Student: How does a binder grip a site where a glycine-rich loop offers mostly bare backbone, and nearby strands mix charged and greasy side chains? The target is a bacterial Big-1 domain-containing protein, and the minibinder has 69 residues.

Target: MPTVKVTVLRDGKPVSGNRVVIEISGLGGGMSNAEYTDSSGVAEFDVEDGQEGKVYVDGSNYEHWGSYSANDITVNL

Starting binder: NPEPLTPKELEAYRKSMSKQLEILLKIAVKKGKPKVAQKIIDIFKKYYNLPYTKERNEEMYDKVDKLLQ

A model of the two together, with the target as the first chain:
């Protein structure tokens, strides 16, 4: 199963324990379950090729991410 | 059990639900199935009133897909 990693940084440093949810756009899409960033500031989600949407950190809308073939996502708080 | 969505996440999801419902109703009408369109509305209303989970969202769309077959 393809995955996407969302890394959360504050002032260039990883932030652990942040709540992350991704949104899959389009018909039949929806919200992921929440995942919390680990000690490296990373939360990981199962995705499929071509899926895209938005990333929410602590409930706030942040970066829009591209398809699965796009790079992993970094959110700077 | 998954945690509930935050208010901002839920608002975004509900806007997406409204758009998807509109698309699905047009599909049902195009297929000549107006009774199915009402059933789709009823399904969306049921899930709208339940706490959101990814599994419930998938369940909702599975029910709709079966009606549109």
């Amino acid at each position: 199963m393809p995955t996407v990693k969302v890394t959360v940084l504050r002032d260039g440093k990883p932030v652990s324990g942040n709540r992350v949810v991704i949104e899959i756009s389009g018909l039949g899409g929806g919200m992921s379950n929440a995942e919390y960033t680990d000690s490296s500031g990373v939360a990981e989600f199962d995705v499929e090729d071509g899926q895209e949407g938005k990333v929410y950190v602590d409930g706030s809308n942040y970066e829009h991410w591209g398809s699965y073939s796009a790079n992993d996502i970094t959110v700077n708080l | 059990n998954p945690e509930p969505l935050t208010p901002k996440e839920l608002e975004a999801y509900r806007k997406s639900m409204s758009k998807q419902l509109e698309i699905l109703l047009k599909i049902a009408v195009k297929k000549g199935k107006p009774k199915v369109a009402q059933k789709i509305i009823d399904i969306f209303k049921k899930y709208y009133n339940l706490p959101y989970t990814k599994e419930r969202n998938e369940e909702m769309y599975d029910k709709v897909d079966k009606l549109l077959q």

Tutor: Backbone offers hydrogen bonds and room for close approach, while side chains call for matching charge or shape. All structures and binding effects here come from evaluating computer-built interfaces, not from measurement.

Student: What do p.Pro2Gln, p.Glu9Gln and p.Tyr13Leu do to the binder?

Tutor: Predicted affinity decreases sharply, and no reliable placement emerges. Pro2 originally touches target Asn33, Glu9 pairs with target Arg19, and Tyr13 covers target Gly30 and Met31. Losing the charge or the ring could matter, but their effects are inseparable.

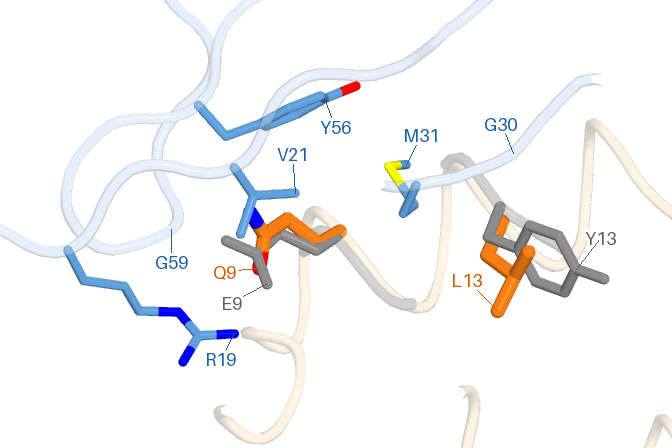
p.Glu9Gln and p.Tyr13Leu are overlaid on the earlier pose near target Arg19 and Met31, with old side chains gray, new ones orange and target residues blue. Dashes in these pictures mark polar contacts in a single prediction; some don't hold up in repeat predictions, and the text doesn't count them.

Student: And p.Glu9Asp, p.Asn57Glu and p.Tyr61Ala?

Tutor: Computed binding goes far down, again with an uncertain pose. The acid facing target Arg19 shortens, while helix 3 changes where Asn57 bonds to target Gly29 and Tyr61 meets target Gly28. Any of these could be responsible.

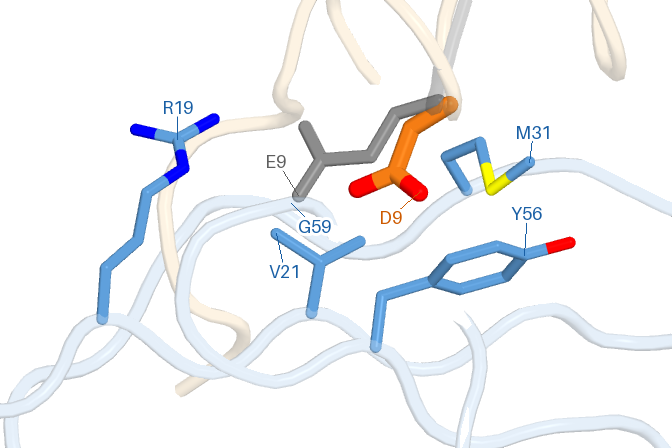
p.Glu9Asp is overlaid on the earlier pose beside target Arg19, Val21 and Tyr56.

Student: What about p.Pro2Leu, p.Tyr52Val and p.Glu55Gln?

Tutor: Predicted affinity is essentially unchanged. Val52 bonds backbone to backbone with target Met31 and reaches target Ile24, Leu2 moves to that methionine, and Gln55 has no lasting contact. These gains may offset lost hydrogen bonds to target Tyr36 and Gly29. The start remains the running best.

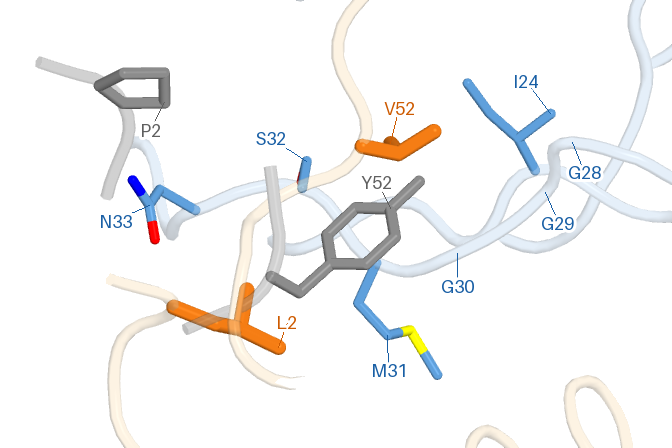
p.Tyr52Val and p.Pro2Leu appear near target Ile24, Met31 and Asn33, with the old binder overlaid on the new pose.

Student: What does p.Glu3Asp do alone?

Tutor: Computed binding holds about level, and the start stays. The shorter acid in this loop still touches and hydrogen-bonds to target Tyr36 but loses the salt bridge to target Arg19, so that bridge seems dispensable.

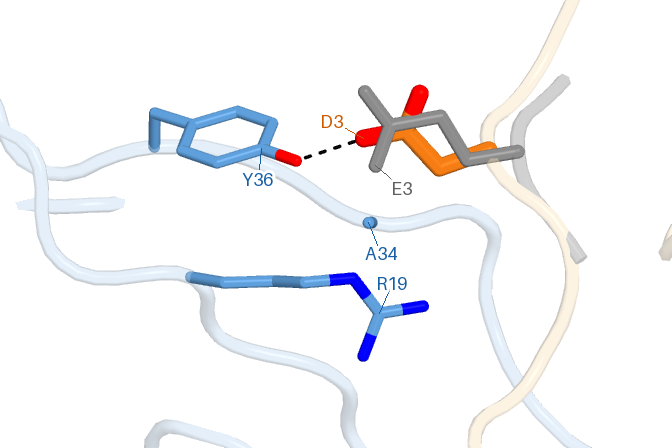
p.Glu3Asp is shown with target Arg19 and Tyr36.

Student: And p.Glu3Tyr, p.Leu24Met and p.Lys54Ile?

Tutor: Predicted affinity decreases. Tyr3 rests on target Ala34, giving up the acid's bonds to target Arg19 and Tyr36. Met24 still meets target Leu27, and Ile54 gains target Ser32. The lost polar bonds are a plausible cause.

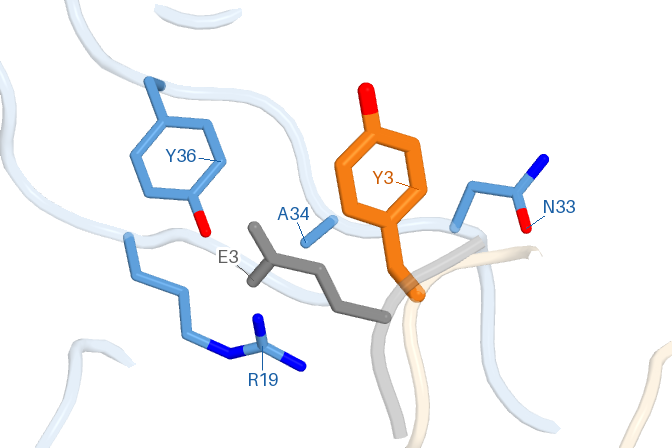
p.Glu3Tyr is shown with target Arg19, Ala34 and Tyr36.

Student: How about p.Pro2Ala, p.Glu3Ala and p.Ala12Asn?

Tutor: Computed binding goes down. Ala2 and Ala3 only graze target Asn33 and Arg19, while Asn12 keeps alanine's contact with target Tyr56. Trimming the N-terminal loop may be the cost.

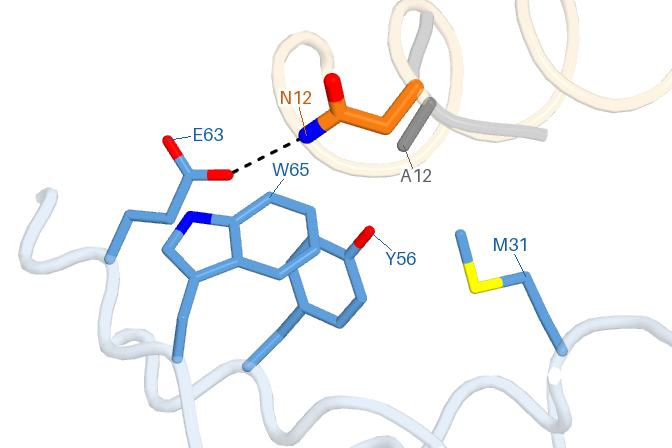
p.Ala12Asn is shown with target Met31 and Tyr56.

Student: What happens with p.Gln20Asn?

Tutor: Predicted affinity increases, making this the running best. In helix 1, Gln20 hydrogen-bonds to the backbone of target Gly26 and Leu27. Asn20 keeps the Gly26 bond and still leans on Leu27. The contacts don't explain the gain, though a shorter amide may lose less freedom on binding.

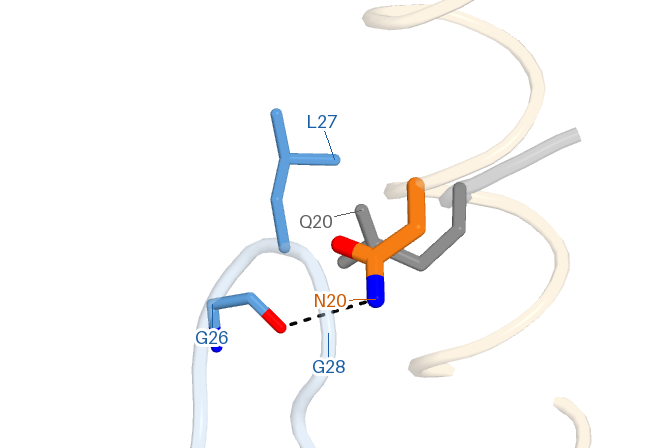
p.Gln20Asn is shown with target Gly26, Leu27 and Gly28.

Student: On that background, what about p.Glu3Met, p.Lys8Pro and p.Lys54Asn?

Tutor: Computed binding goes down steeply. Met3 merely brushes target Arg19 and Tyr36, and Asn54 stays as peripheral as lysine. Pro8 gains contact with target Gly59, but proline could strain helix 1, adding to the loss of the acid.

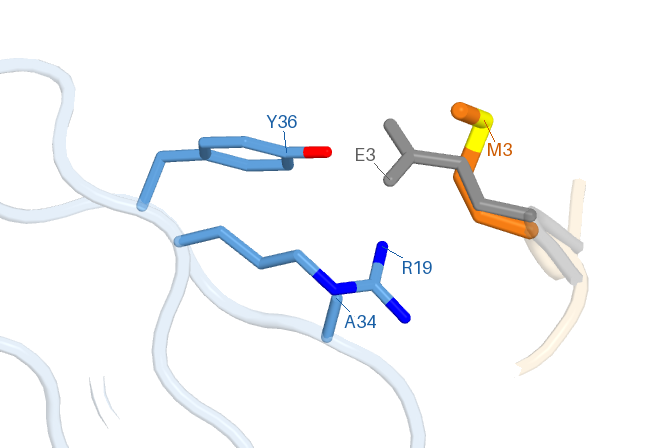
p.Glu3Met is shown with target Arg19 and Tyr36.

Student: And p.Ser16Leu, p.Ile23Trp and p.Lys54Ala?

Tutor: Predicted affinity increases, and all three enter the running best. Leu16 trades serine's hydrogen bond to target Glu23 for contact with target Gly29 and Gly30. Trp23 takes over isoleucine's contact with target Leu27. Ala54 nestles against target Ser32 and bonds through backbone to target Asn33, which binder Glu55 now also engages. Closer packing may explain the combined gain.

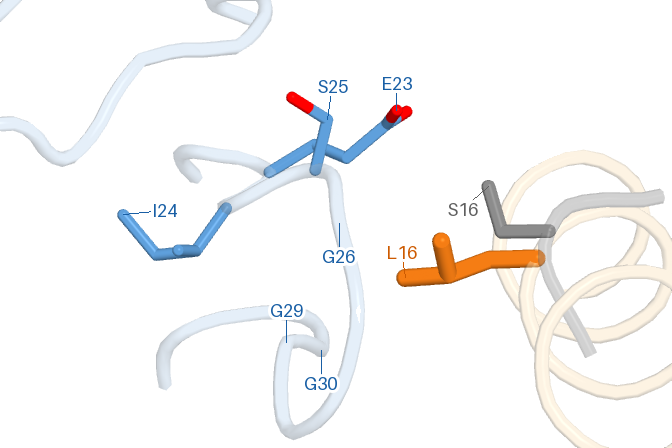
p.Ser16Leu is shown with target Glu23, Gly29 and Gly30.

Student: What comes of p.Lys8Leu, p.Tyr52Gln and p.Asn57Lys?

Tutor: There is a large decrease in predicted affinity. Leu8 shifts toward target Tyr56 and Gly59, and Gln52 keeps tyrosine's bond to target Met31. Lys57 touches target Gly29 without asparagine's hydrogen bond. Binder Leu16 and Ala54 also lose contacts, suggesting a wider loosening.

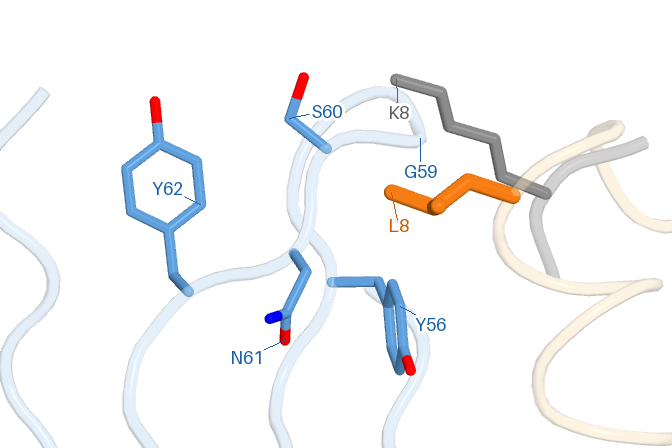
p.Lys8Leu is shown with target Tyr56, Gly59 and Ser60.

Student: And p.Leu5Asn, p.Ala12Tyr and p.Glu55Arg?

Tutor: Computed binding goes down heavily, with no trustworthy pose. Previously Leu5 touches target Met31, Ala12 target Tyr56, and Glu55 bonds to target Asn33. Lost hydrophobic contact, crowding and charge reversal are all candidates.

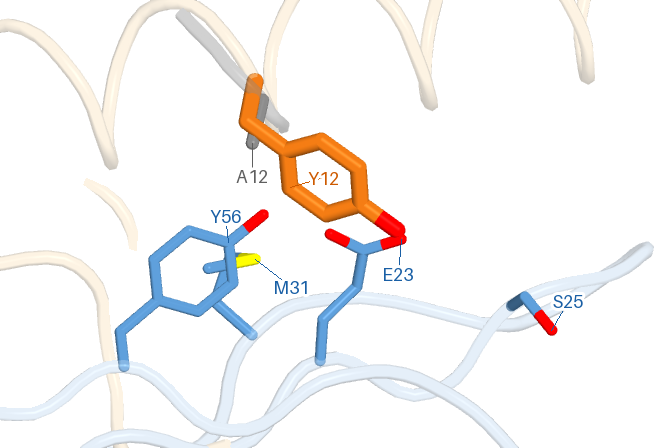
p.Ala12Tyr is overlaid on the earlier pose near target Met31 and Tyr56.

Student: What about p.Tyr61Thr alone?

Tutor: Predicted affinity decreases greatly. Tyrosine lies against target Gly28, whereas threonine makes no lasting contact, and binder Tyr13, Leu16 and Ala54 each lose some grip. A broad ring probably suits the flat glycine backbone and steadies the surrounding interface.

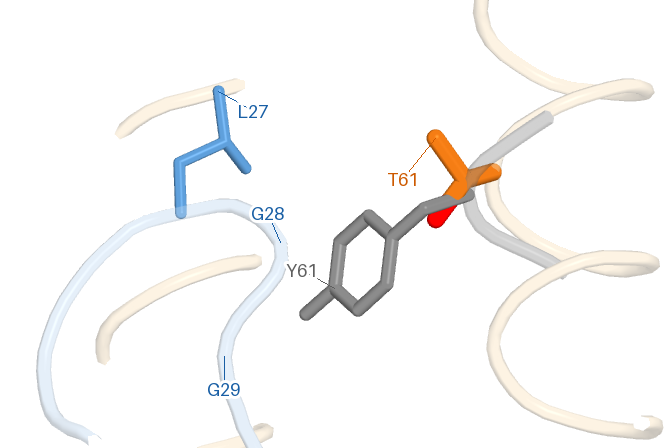
p.Tyr61Thr is shown with target Leu27, Gly28 and Gly29.

Student: And p.Tyr52Arg?

Tutor: Computed binding goes far down. Tyr52, in the loop before helix 3, touches target Met31 and bonds to its backbone, while arginine sustains neither interaction. A flexible, charged side chain seems poorly suited to this greasy neighbor.

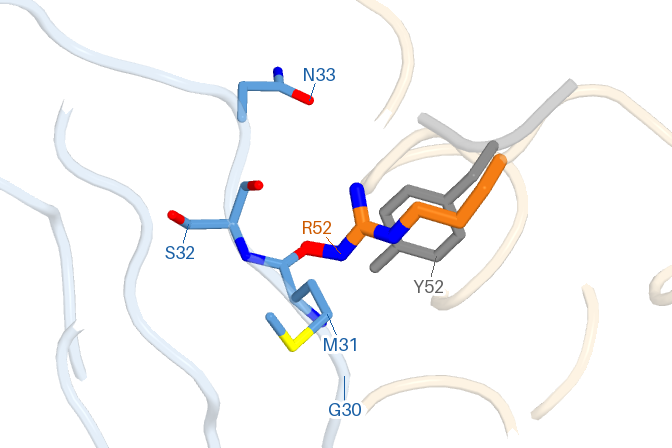
p.Tyr52Arg is shown with target Gly30, Met31 and Ser32.

Student: How do p.Tyr13Trp, p.Asn20Glu and p.Ala54Lys fare?

Tutor: Predicted affinity decreases sharply, and the pose is unreliable. The ring over target Met31 grows, an acid replaces the amide bonded to target Gly26, and lysine returns beside target Ser32. Glutamate's side chain cannot donate a hydrogen bond, which might matter, but nothing isolates it.

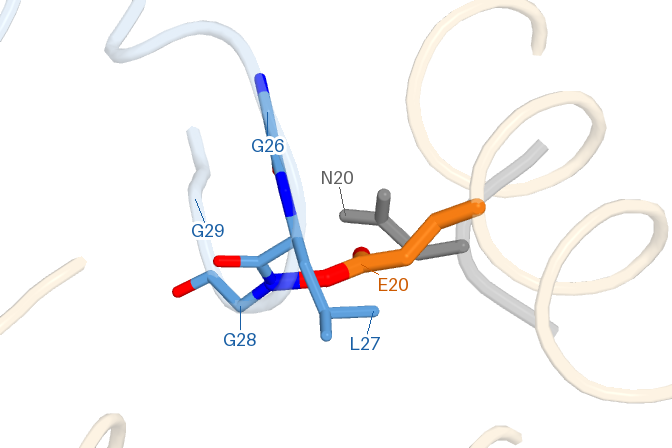
p.Asn20Glu is shown with target Gly26, Leu27 and Gly28.

Student: What about p.Tyr13Trp with p.Leu24Tyr and p.Lys63Glu?

Tutor: Computed binding goes up, and this mutant becomes the running best. Trp13 keeps target Met31 but leaves Gly30, Tyr24 retains target Leu27, and position 63 still has no lasting contact. Binder Ala12, Asn20 and Trp23 newly reach target Met31, Gly28 and Gly26, respectively. Helix 1 may seat better, though the credit belongs to the set.

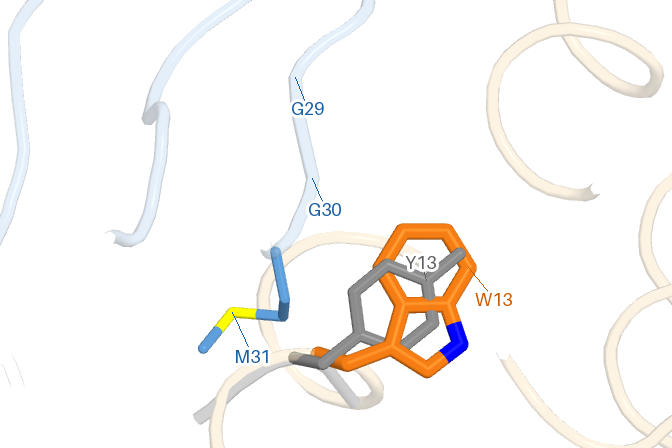
p.Tyr13Trp is shown with target Gly29, Gly30 and Met31.

Student: And p.Ala12Gly, p.Leu16Phe and p.Glu55Asn?

Tutor: Predicted affinity decreases substantially. Phe16 adds target Gly26 to leucine's contacts, but Gly12 only skims target Met31, and Asn55 loses the bond to target Asn33. Glycine may also destabilize helix 1.

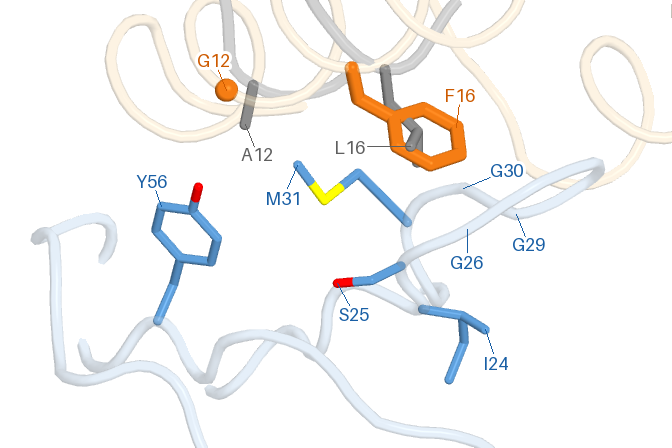
p.Leu16Phe and p.Ala12Gly are shown with target Gly26, Gly29, Met31 and Tyr56.

Student: What about p.Trp13Tyr, p.Leu16Ser and p.Asn49Ala?

Tutor: Computed binding goes down a long way. Tyr13 regains target Gly30, and Ser16 bonds to target Glu23 again, abandoning leucine's cover of target Ser25, Gly29 and Gly30. Binder Glu9 and Ala12 lose target Met31. Since position 49 has no steady contact either way, the reversions are the likelier cause.

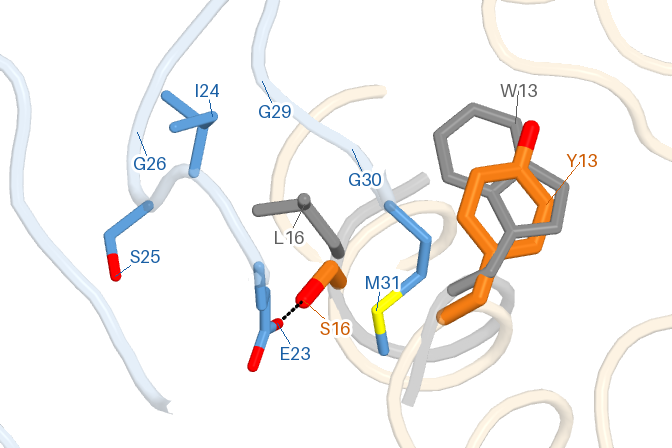
p.Leu16Ser and p.Trp13Tyr are shown with target Glu23, Gly30 and Met31.

Student: And p.Glu9Asp by itself?

Tutor: Predicted affinity decreases steeply. Aspartate keeps the salt bridge to target Arg19 and contact with target Val21, but loses target Met31 and Tyr56. Charge alone seems insufficient, with glutamate's extra methylene probably supplying useful reach and packing.

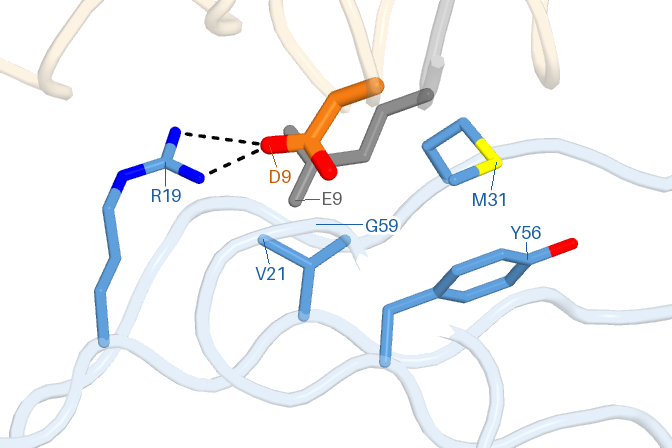
p.Glu9Asp is shown with target Arg19, Val21, Met31 and Tyr56.

Student: What do p.Pro2Gly, p.Ala12Thr and p.Tyr24Arg do?

Tutor: Computed binding goes down by a large margin. Gly2 nearly loses target Asn33, while Arg24 still meets target Leu27. Thr12 adds contact with target Glu23 and a bond to target Tyr56, yet binder Trp13 loses target Met31 and binder Ile27 loses target Leu27. The branched threonine may displace helix 1.

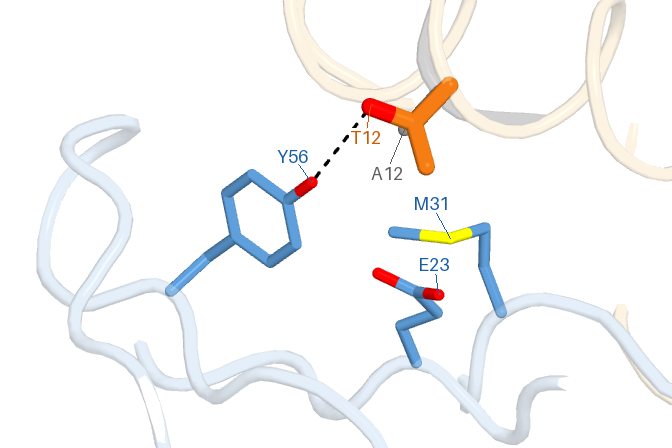
p.Ala12Thr is shown with target Glu23, Met31 and Tyr56.

Student: Which design is best overall?

Tutor: The one carrying p.Tyr13Trp, p.Ser16Leu, p.Gln20Asn, p.Ile23Trp, p.Leu24Tyr, p.Lys54Ala and p.Lys63Glu. Its predicted affinity is far above the start's, and its interface is modelled with confidence.

Final binder: NPEPLTPKELEAWRKLMSKNLEWYLKIAVKKGKPKVAQKIIDIFKKYYNLPYTAERNEEMYDEVDKLLQ

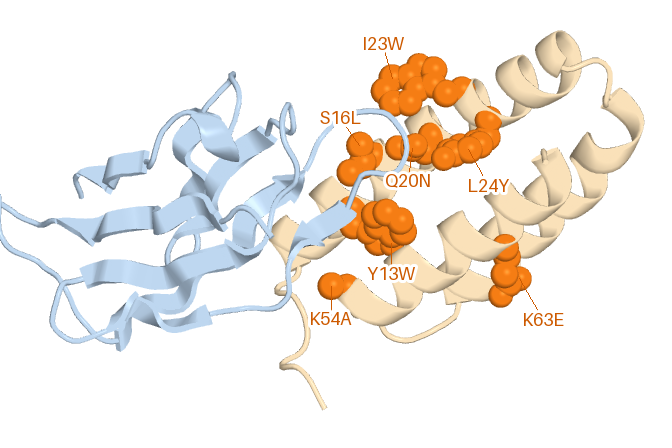
The final complex shows the target in pale blue and the binder in pale orange, with side chains that differ from the start as orange spheres.

Student: So what does this target want?

Tutor: The predictions favor close cover of its loop from Ser25 to Met31. Single replacements support binder Glu9 at target Arg19, the short amide Asn20 at target Gly26, Tyr52 at target Met31, and Tyr61 over target Gly28. Grouped replacements suggest large rings at binder positions 13, 23 and 24 against target Met31 and Leu27, leucine at 16 over the glycines, and alanine at 12 and 54. Either acid serves at position 3, and Glu55 and Asn57 supply hydrogen bonds to target Asn33 and Gly29.

The predictions disfavor shortening Glu9, shrinking Tyr61 or putting arginine at 52 and, less certainly, removing the acid at 3 or placing proline or glycine in helix 1. An added contact seems of little use if its neighbors lose theirs.